# Mutating a nanobody against a Facklamia RNase H type-1 domain-containing protein

Target sequence: MLTIYMDAAFDPKTGEAGLAYVIIDGQSRQYNKYYCSKLMDNHQAEFVCLRQVLRDLLLVKSSLNQVLAIKTDSKIVADSFDKGYVKSNNYQAYLSEILQLADQFDLIFVTWLPEKKNRQADGLAKQALHRQGLVEVLS

Starting nanobody sequence: EVQLVESGGGLVQPGRSLTLSCAASGSIFSINADGWYRQAPGKQRELVAAIQTYNIYEADSVKGRFTISRDNAKNSIYLQMNSLRPEDTALYYCARYDLAGGGKAYWGQGTQVTVSS

Backbone model:
Amino acid sequence: MLTIYMDAAFDPKTGEAGLAYVIIDGQSRQYNKYYCSKLMDNHQAEFVCLRQVLRDLLLVKSSLNQVLAIKTDSKIVADSFDKGYVKSNNYQAYLSEILQLADQFDLIFVTWLPEKKNRQADGLAKQALHRQGLVEVLS
Amino acid sequence: EVQLVESGGGLVQPGRSLTLSCAASGSIFSINADGWYRQAPGKQRELVAAIQTYNIYEADSVKGRFTISRDNAKNSIYLQMNSLRPEDTALYYCARYDLAGGGKAYWGQGTQVTVSS
């Protein structure tokens, strides 16, 4: 089982977002930070973050056959993934792509947790928004 | 200390049905998910079906034939197996995932299902 904590930080004035996730595999921790722009809101940024988690893990052959436990403080992302649909047209294309990526994995759980229990991912997402440290720019 | 005990396996003819049961004890998780896995002789263990709150996964090889369910009041997980085929012959394991913590999995000892003429 791989445990992944994810978060996004969104600036509504600029449309910029920092995305981050932490992978826990036994005692080891790995993380990635991403920056993107031209997003409309914080919910979209959280969907983009989940999409990026899955895109990256598709490149890791050993992850395809593991249970992925993805944790987010975005209730709309967790609920939408669990139900397989979202009402808002603003997020339907993102969810559709996320579900298509998810089909290539054996088993994925996306669960909600309180923001106070997601502090490392939150801190990394804020660093990514300000391009602090090693941050990959998404187009 | 989570304990999972499978039952309901046996020898059946092709086309018949079985219901597997998994009794869980010693586990009180705020968020959990449950699954059924199987391992045929000389093969790797494979996921058959899994259930969270609303999401149900079924492997393509069993889709439409097998149904996972659970009864939280009895702390029990079920696998209804219909239209059984010889290739469904395997040792069937129940699993429980603690999703509130660090994502730990717990396993039963397995129950044998044999589908043969």

The target was an RNase H type-1 domain-containing protein from Facklamia, or possibly one domain of it. The site combined a hydrophobic patch (strand residues L107 and F109, loop residues M1 and V67) with polar residues, including T3 and K71 on strands and D82 on a helix.

The nanobody initially covered the patch with A33 in CDR1, framework residue L47, A50 and Q52 in CDR2, and Y97 and L99 in CDR3. Backbone hydrogen bonds linked CDR2 to target D82 and CDR3 to target T3 and K71.

All structures and outcomes here came from computation rather than measurement. Each mutant was built from, and compared with, the best design so far, called the baseline.

## Y97I

With Y97I, recognition of the target was predicted to deteriorate. The CDR3 tyrosine had rested against target M1, V67 and F109, and the mutant could not be placed reliably. Isoleucine is also hydrophobic, so the reach or flat shape of the ring may have mattered. The starting design remained the baseline.

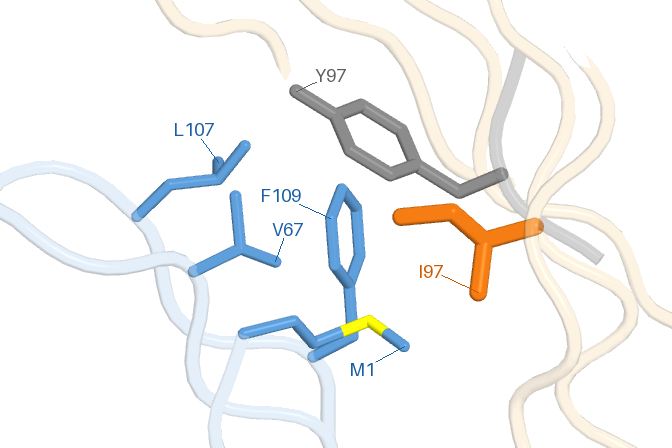
Y97I beside target M1, V67, L107 and F109, with the old side chain gray, the new one orange and target residues blue. Each close-up shows one of several predicted models, with close polar atoms joined by dashes; a bond that most other predictions lack is treated as absent in the text.

## T53D and Y97F

With T53D and Y97F in place, modelled binding was weaker than the baseline's, and both were dropped. CDR2 residue T53 had grazed target D82, so an aspartate there may have been repelled, while Y97F removed only a hydroxyl. No dependable pose emerged, and the two effects could not be separated.

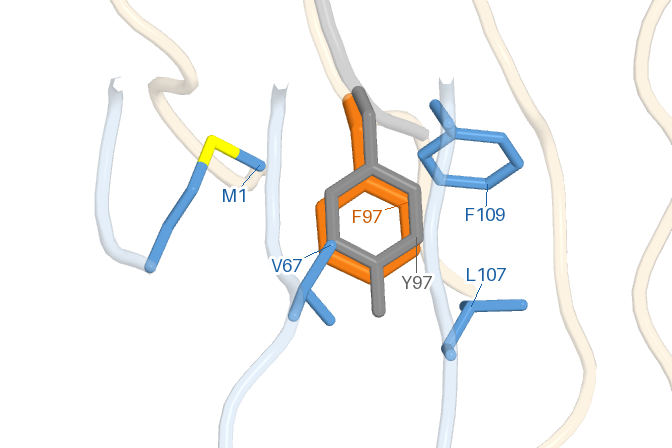
Y97F overlaid on the baseline pose, with target M1, V67, L107 and F109.

## Y54D and A100S

Predicted binding by the Y54D and A100S mutant trailed that of the baseline, which was retained. Y54 in CDR2 had lain against target D82 and K83, with a backbone hydrogen bond to D82, whereas A100 in CDR3 had only brushed target K71. Replacing a ring with an acid near D82 was a plausible cost, although the mutant's position was uncertain.

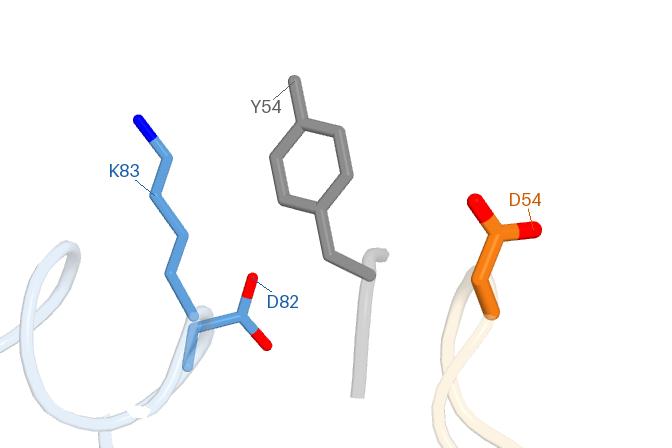
Y54D with target D82 and K83.

## T53D and A100E

The nanobody bearing T53D and A100E was expected to stick to the target less well than the baseline, and was set aside. Glutamate could in principle pair with target K71, but no reliable structure supported that. Both mutants containing T53D had now fared worse, which was consistent with repulsion by target D82 without proving it.

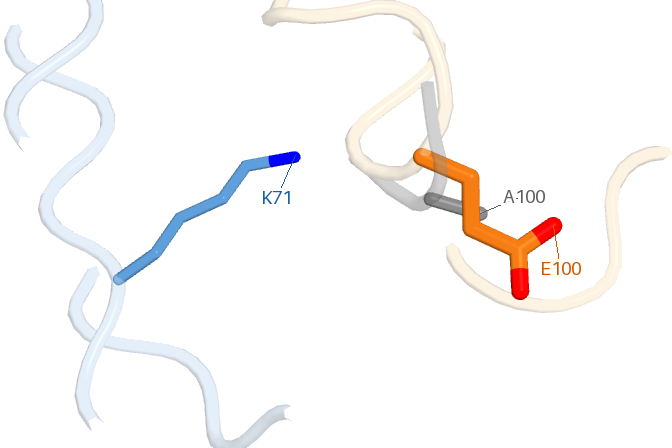
A100E overlaid on the baseline pose, with target K71.

## Y54K and L99E

The Y54K and L99E mutant was compared with the baseline, and its predicted binding was judged worse. L99 in CDR3 had contacted target F109 and T111 and made a backbone hydrogen bond to K71. Burying a charge beside F109 would probably be costly, but the Y54 ring was also gone and the pose was unresolved. Neither mutation was kept.

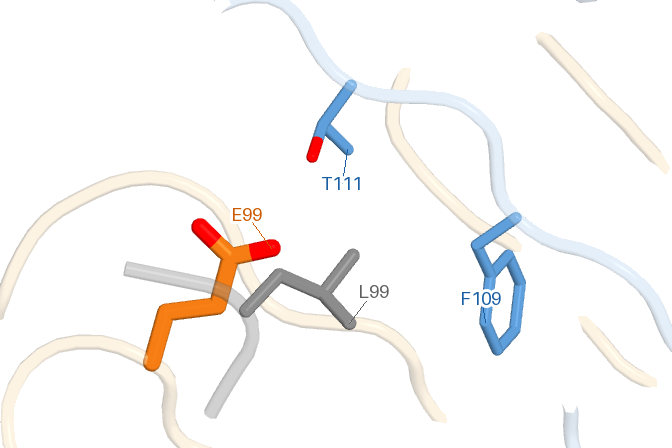
L99E overlaid on the baseline pose, with target F109 and T111.

## Y54R and G102Y

When the nanobody took on Y54R and G102Y, its computed engagement with the target was impaired, so the baseline stood. G102 in CDR3 had formed a backbone hydrogen bond to target T3. Tyrosine may have crowded that spot, or arginine may have replaced Y54 poorly; no trustworthy pose was available to decide.

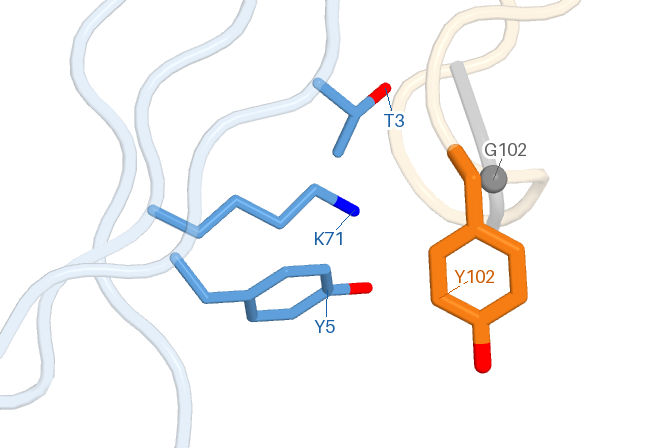
G102Y overlaid on the baseline pose, with target T3, Y5 and K71.

## Y54G

With Y54G alone, recognition was predicted to decline, and the nanobody found no convincing placement. Glycine removed the ring that had met target D82 and K83, and may also have loosened CDR2. This single mutation suggested that the tyrosine was useful in the starting design, and Y54 stayed.

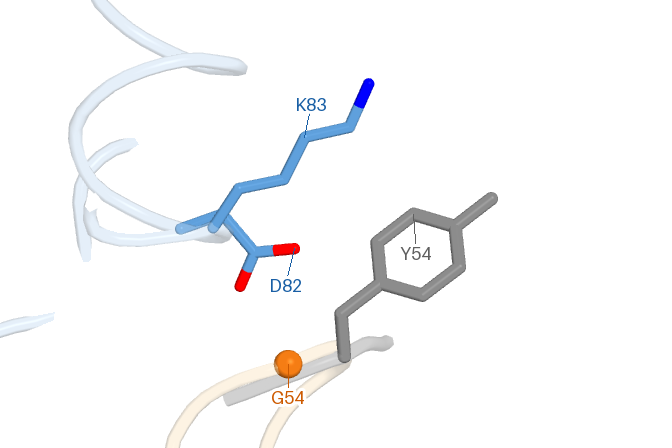
Y54G with target D82 and K83.

## Q52T and T53F

With Q52T and T53F in CDR2, modelled binding was weaker than the baseline's, and the pair was discarded. Q52 had leaned on target F109, which a shorter threonine might not reach, while phenylalanine added nonpolar bulk near target D82. Without a credible pose, either explanation remained possible.

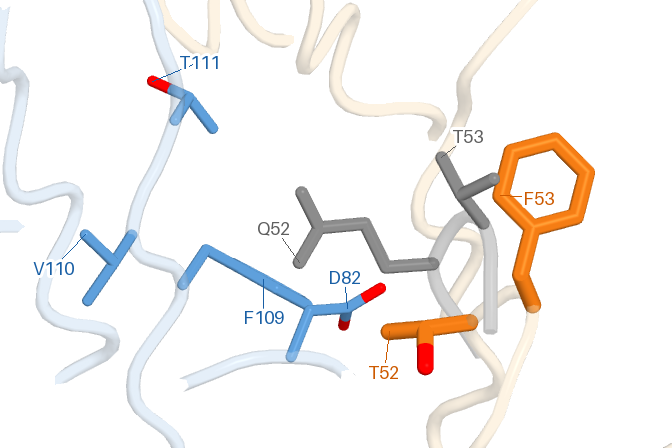
Q52T and T53F with target D82, F109, V110 and T111.

## G102E

Predicted binding by the G102E mutant surpassed that of the baseline. The glutamate kept the backbone hydrogen bond to target T3, packed against I24 and formed a salt bridge with R29. Nanobody I31 also gained contact with target T111.

Glutamate probably suited this spot because its methylene groups can lie against a hydrophobic neighbor while its carboxylate reaches an arginine. G102E entered the baseline.

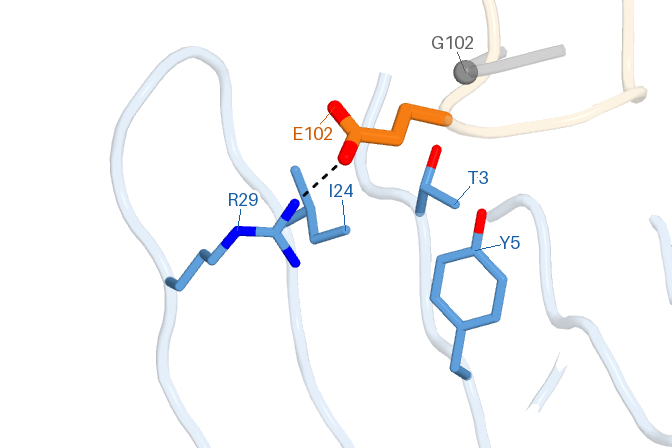
G102E with target T3, Y5, I24 and R29.

## A33M

The nanobody bearing A33M was expected to stick far worse than the new baseline, and was rejected. The small CDR1 alanine had sat against target F109. A long, flexible methionine may have fitted that space poorly, but the mutant could not be positioned well enough to show why.

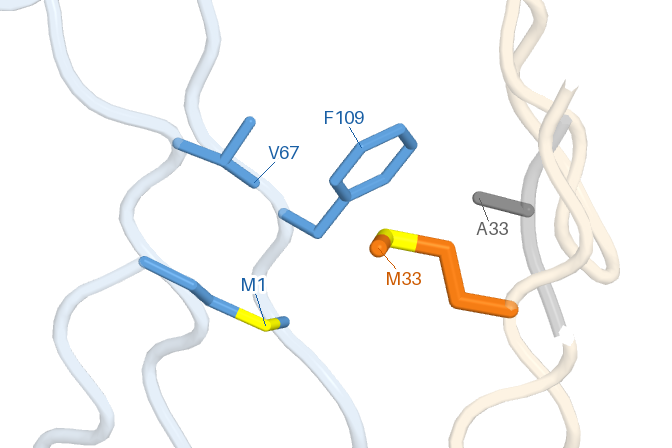
A33M with target M1, V67 and F109.

## Y57F and A100S

The Y57F and A100S mutant was weighed against the baseline, and its predicted binding was judged better. Residue 57 in CDR2 contacted target L107 before and after, and residue 100 still only skimmed target K71, so the contacts did not explain the gain. Shedding a hydroxyl near leucine might have helped, but neither mutation was tested alone. Both were carried forward.

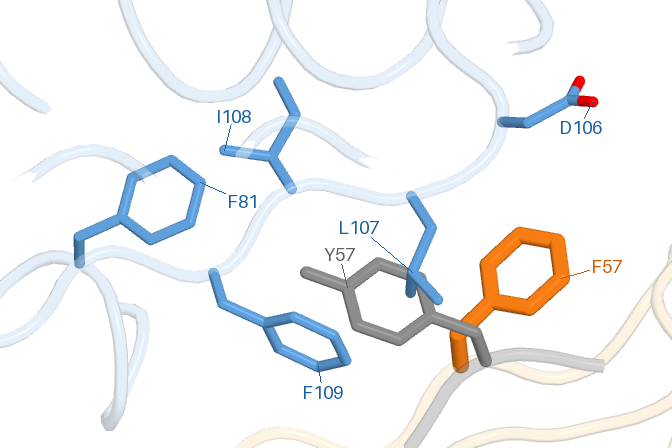
Y57F with target F81, D106, L107, I108 and F109.

## Q52F and E102D

When the nanobody took on Q52F and E102D, its computed engagement stayed about the same. F52 kept contact with target F109 and added T111, but lost the hydrogen bond that Q52 by then made to the target V110 backbone. The shorter D102 retained the bond to target T3 and exchanged the I24 and R29 contacts for a hydrogen bond to Y5.

Elsewhere, nanobody T53 gained a hydrogen bond to target D82, while N55 lost its backbone-to-backbone bond with that residue. Gains and losses apparently balanced, and the baseline was unchanged.

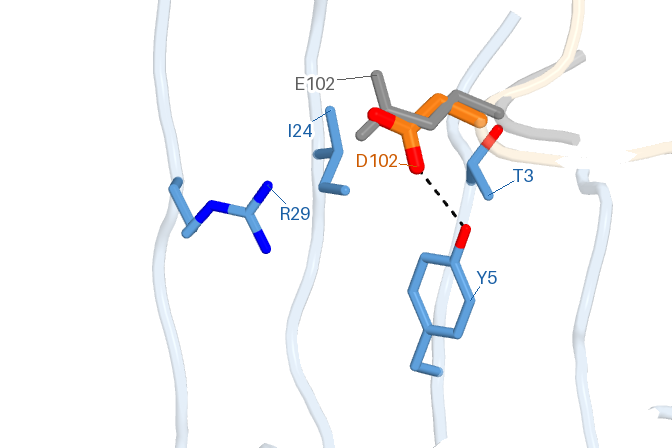
E102D with target T3, Y5, I24 and R29.

## N55K and Y97F

With N55K and Y97F, recognition was predicted to improve, and both joined the baseline. In CDR2, K55 replaced asparagine's packing and backbone hydrogen bonds to target D82 with a salt bridge. F97 still met target M1 and V67, but no longer L107 or F109. Nanobody Q52 lost its bond to target V110, and Y54 lost its contacts with D82.

The charge pair may have outweighed these losses, although it was not isolated. Y97F had fared worse alongside T53D, so its partner mutation or the surrounding design evidently mattered.

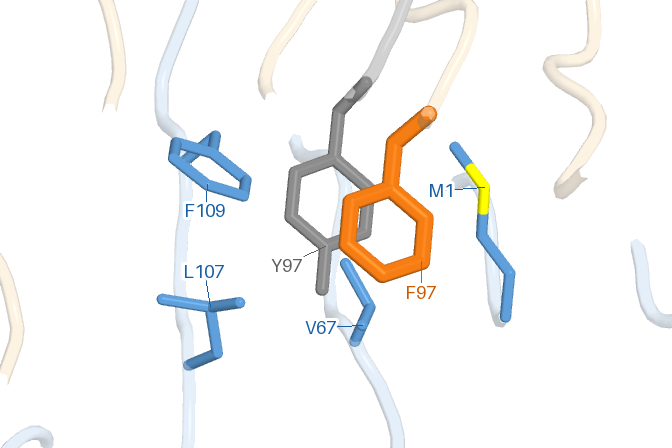
Y97F with target M1, V67, L107 and F109.

## A33L

With A33L in place, modelled binding was stronger than the baseline's, and the mutation was adopted. Leucine kept the contact with target F109 and extended to V67. Nanobody L99 also reached target M1, while G101 lost its backbone hydrogen bond to target K71.

Size alone therefore seemed unlikely to explain the A33M result. Branched leucine may have matched the patch better than methionine, though the baseline had also changed between the two mutants.

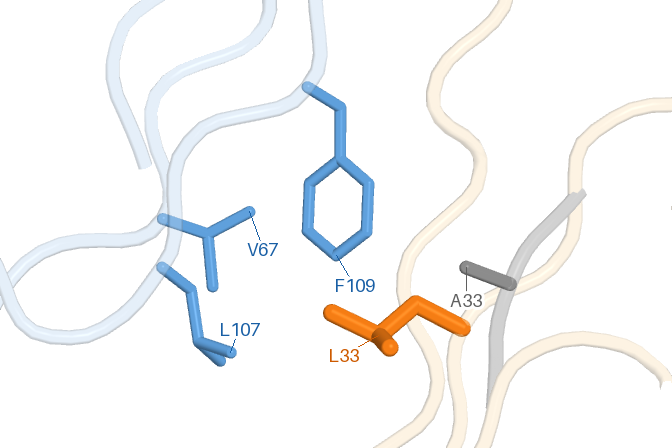
A33L with target V67, L107 and F109.

## L99W

Predicted binding by the L99W mutant trailed far behind that of the baseline. Tryptophan retained leucine's contacts with target M1 and F109 and the backbone hydrogen bond to K71, and added V67 and A69. These contacts did not explain the drop, though the bulky ring may have strained CDR3. L99 was retained.

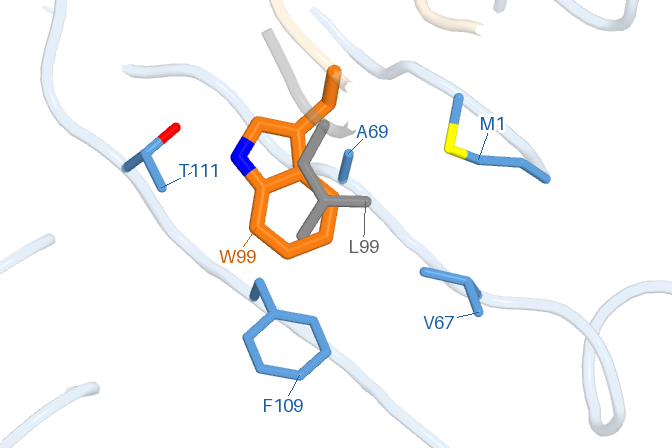
L99W with target M1, V67, A69, F109 and T111.

## The final design and the target's preferences

The best design carried A33L, N55K, Y57F, Y97F, A100S and G102E. Its predicted binding was far better than the starting nanobody's, and its interface was modelled with confidence.

Final sequence: EVQLVESGGGLVQPGRSLTLSCAASGSIFSINLDGWYRQAPGKQRELVAAIQTYKIFEADSVKGRFTISRDNAKNSIYLQMNSLRPEDTALYYCARFDLSGEGKAYWGQGTQVTVSS

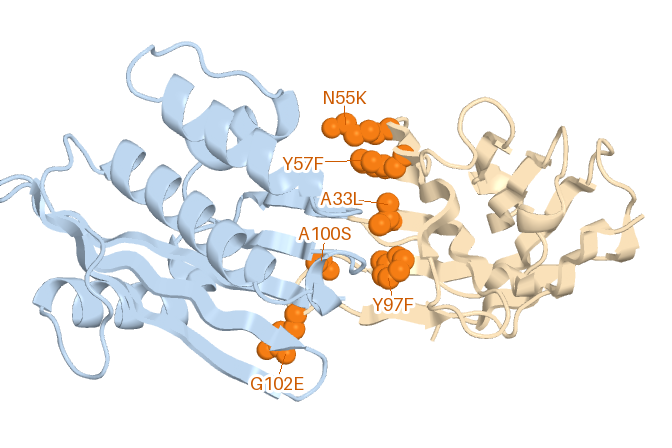
The final complex, with the target pale blue, the nanobody pale orange and side chains differing from the start as orange spheres.

The predictions favored leucines and phenylalanines over the hydrophobic patch. Nanobody L33, L47, F57, F97 and L99 together covered target M1, V67, L107 and F109, with Q52 also resting on F109.

Around the patch, they favored complementary charges: nanobody E102 opposite target R29 and, on less direct evidence, K55 opposite target D82. Backbone hydrogen bonds tied nanobody L99, G101 and E102 to target K71, Y5 and T3, respectively.

The clearest substitutions to avoid were methionine at nanobody position 33 and tryptophan at 99, followed by isoleucine at 97 and glycine at 54. Acids at 53, 54, 99 and 100 were also disfavored, though only in paired mutations. Overall, the predictions appeared to reward side chains of suitable shape and charge more than additional contacts.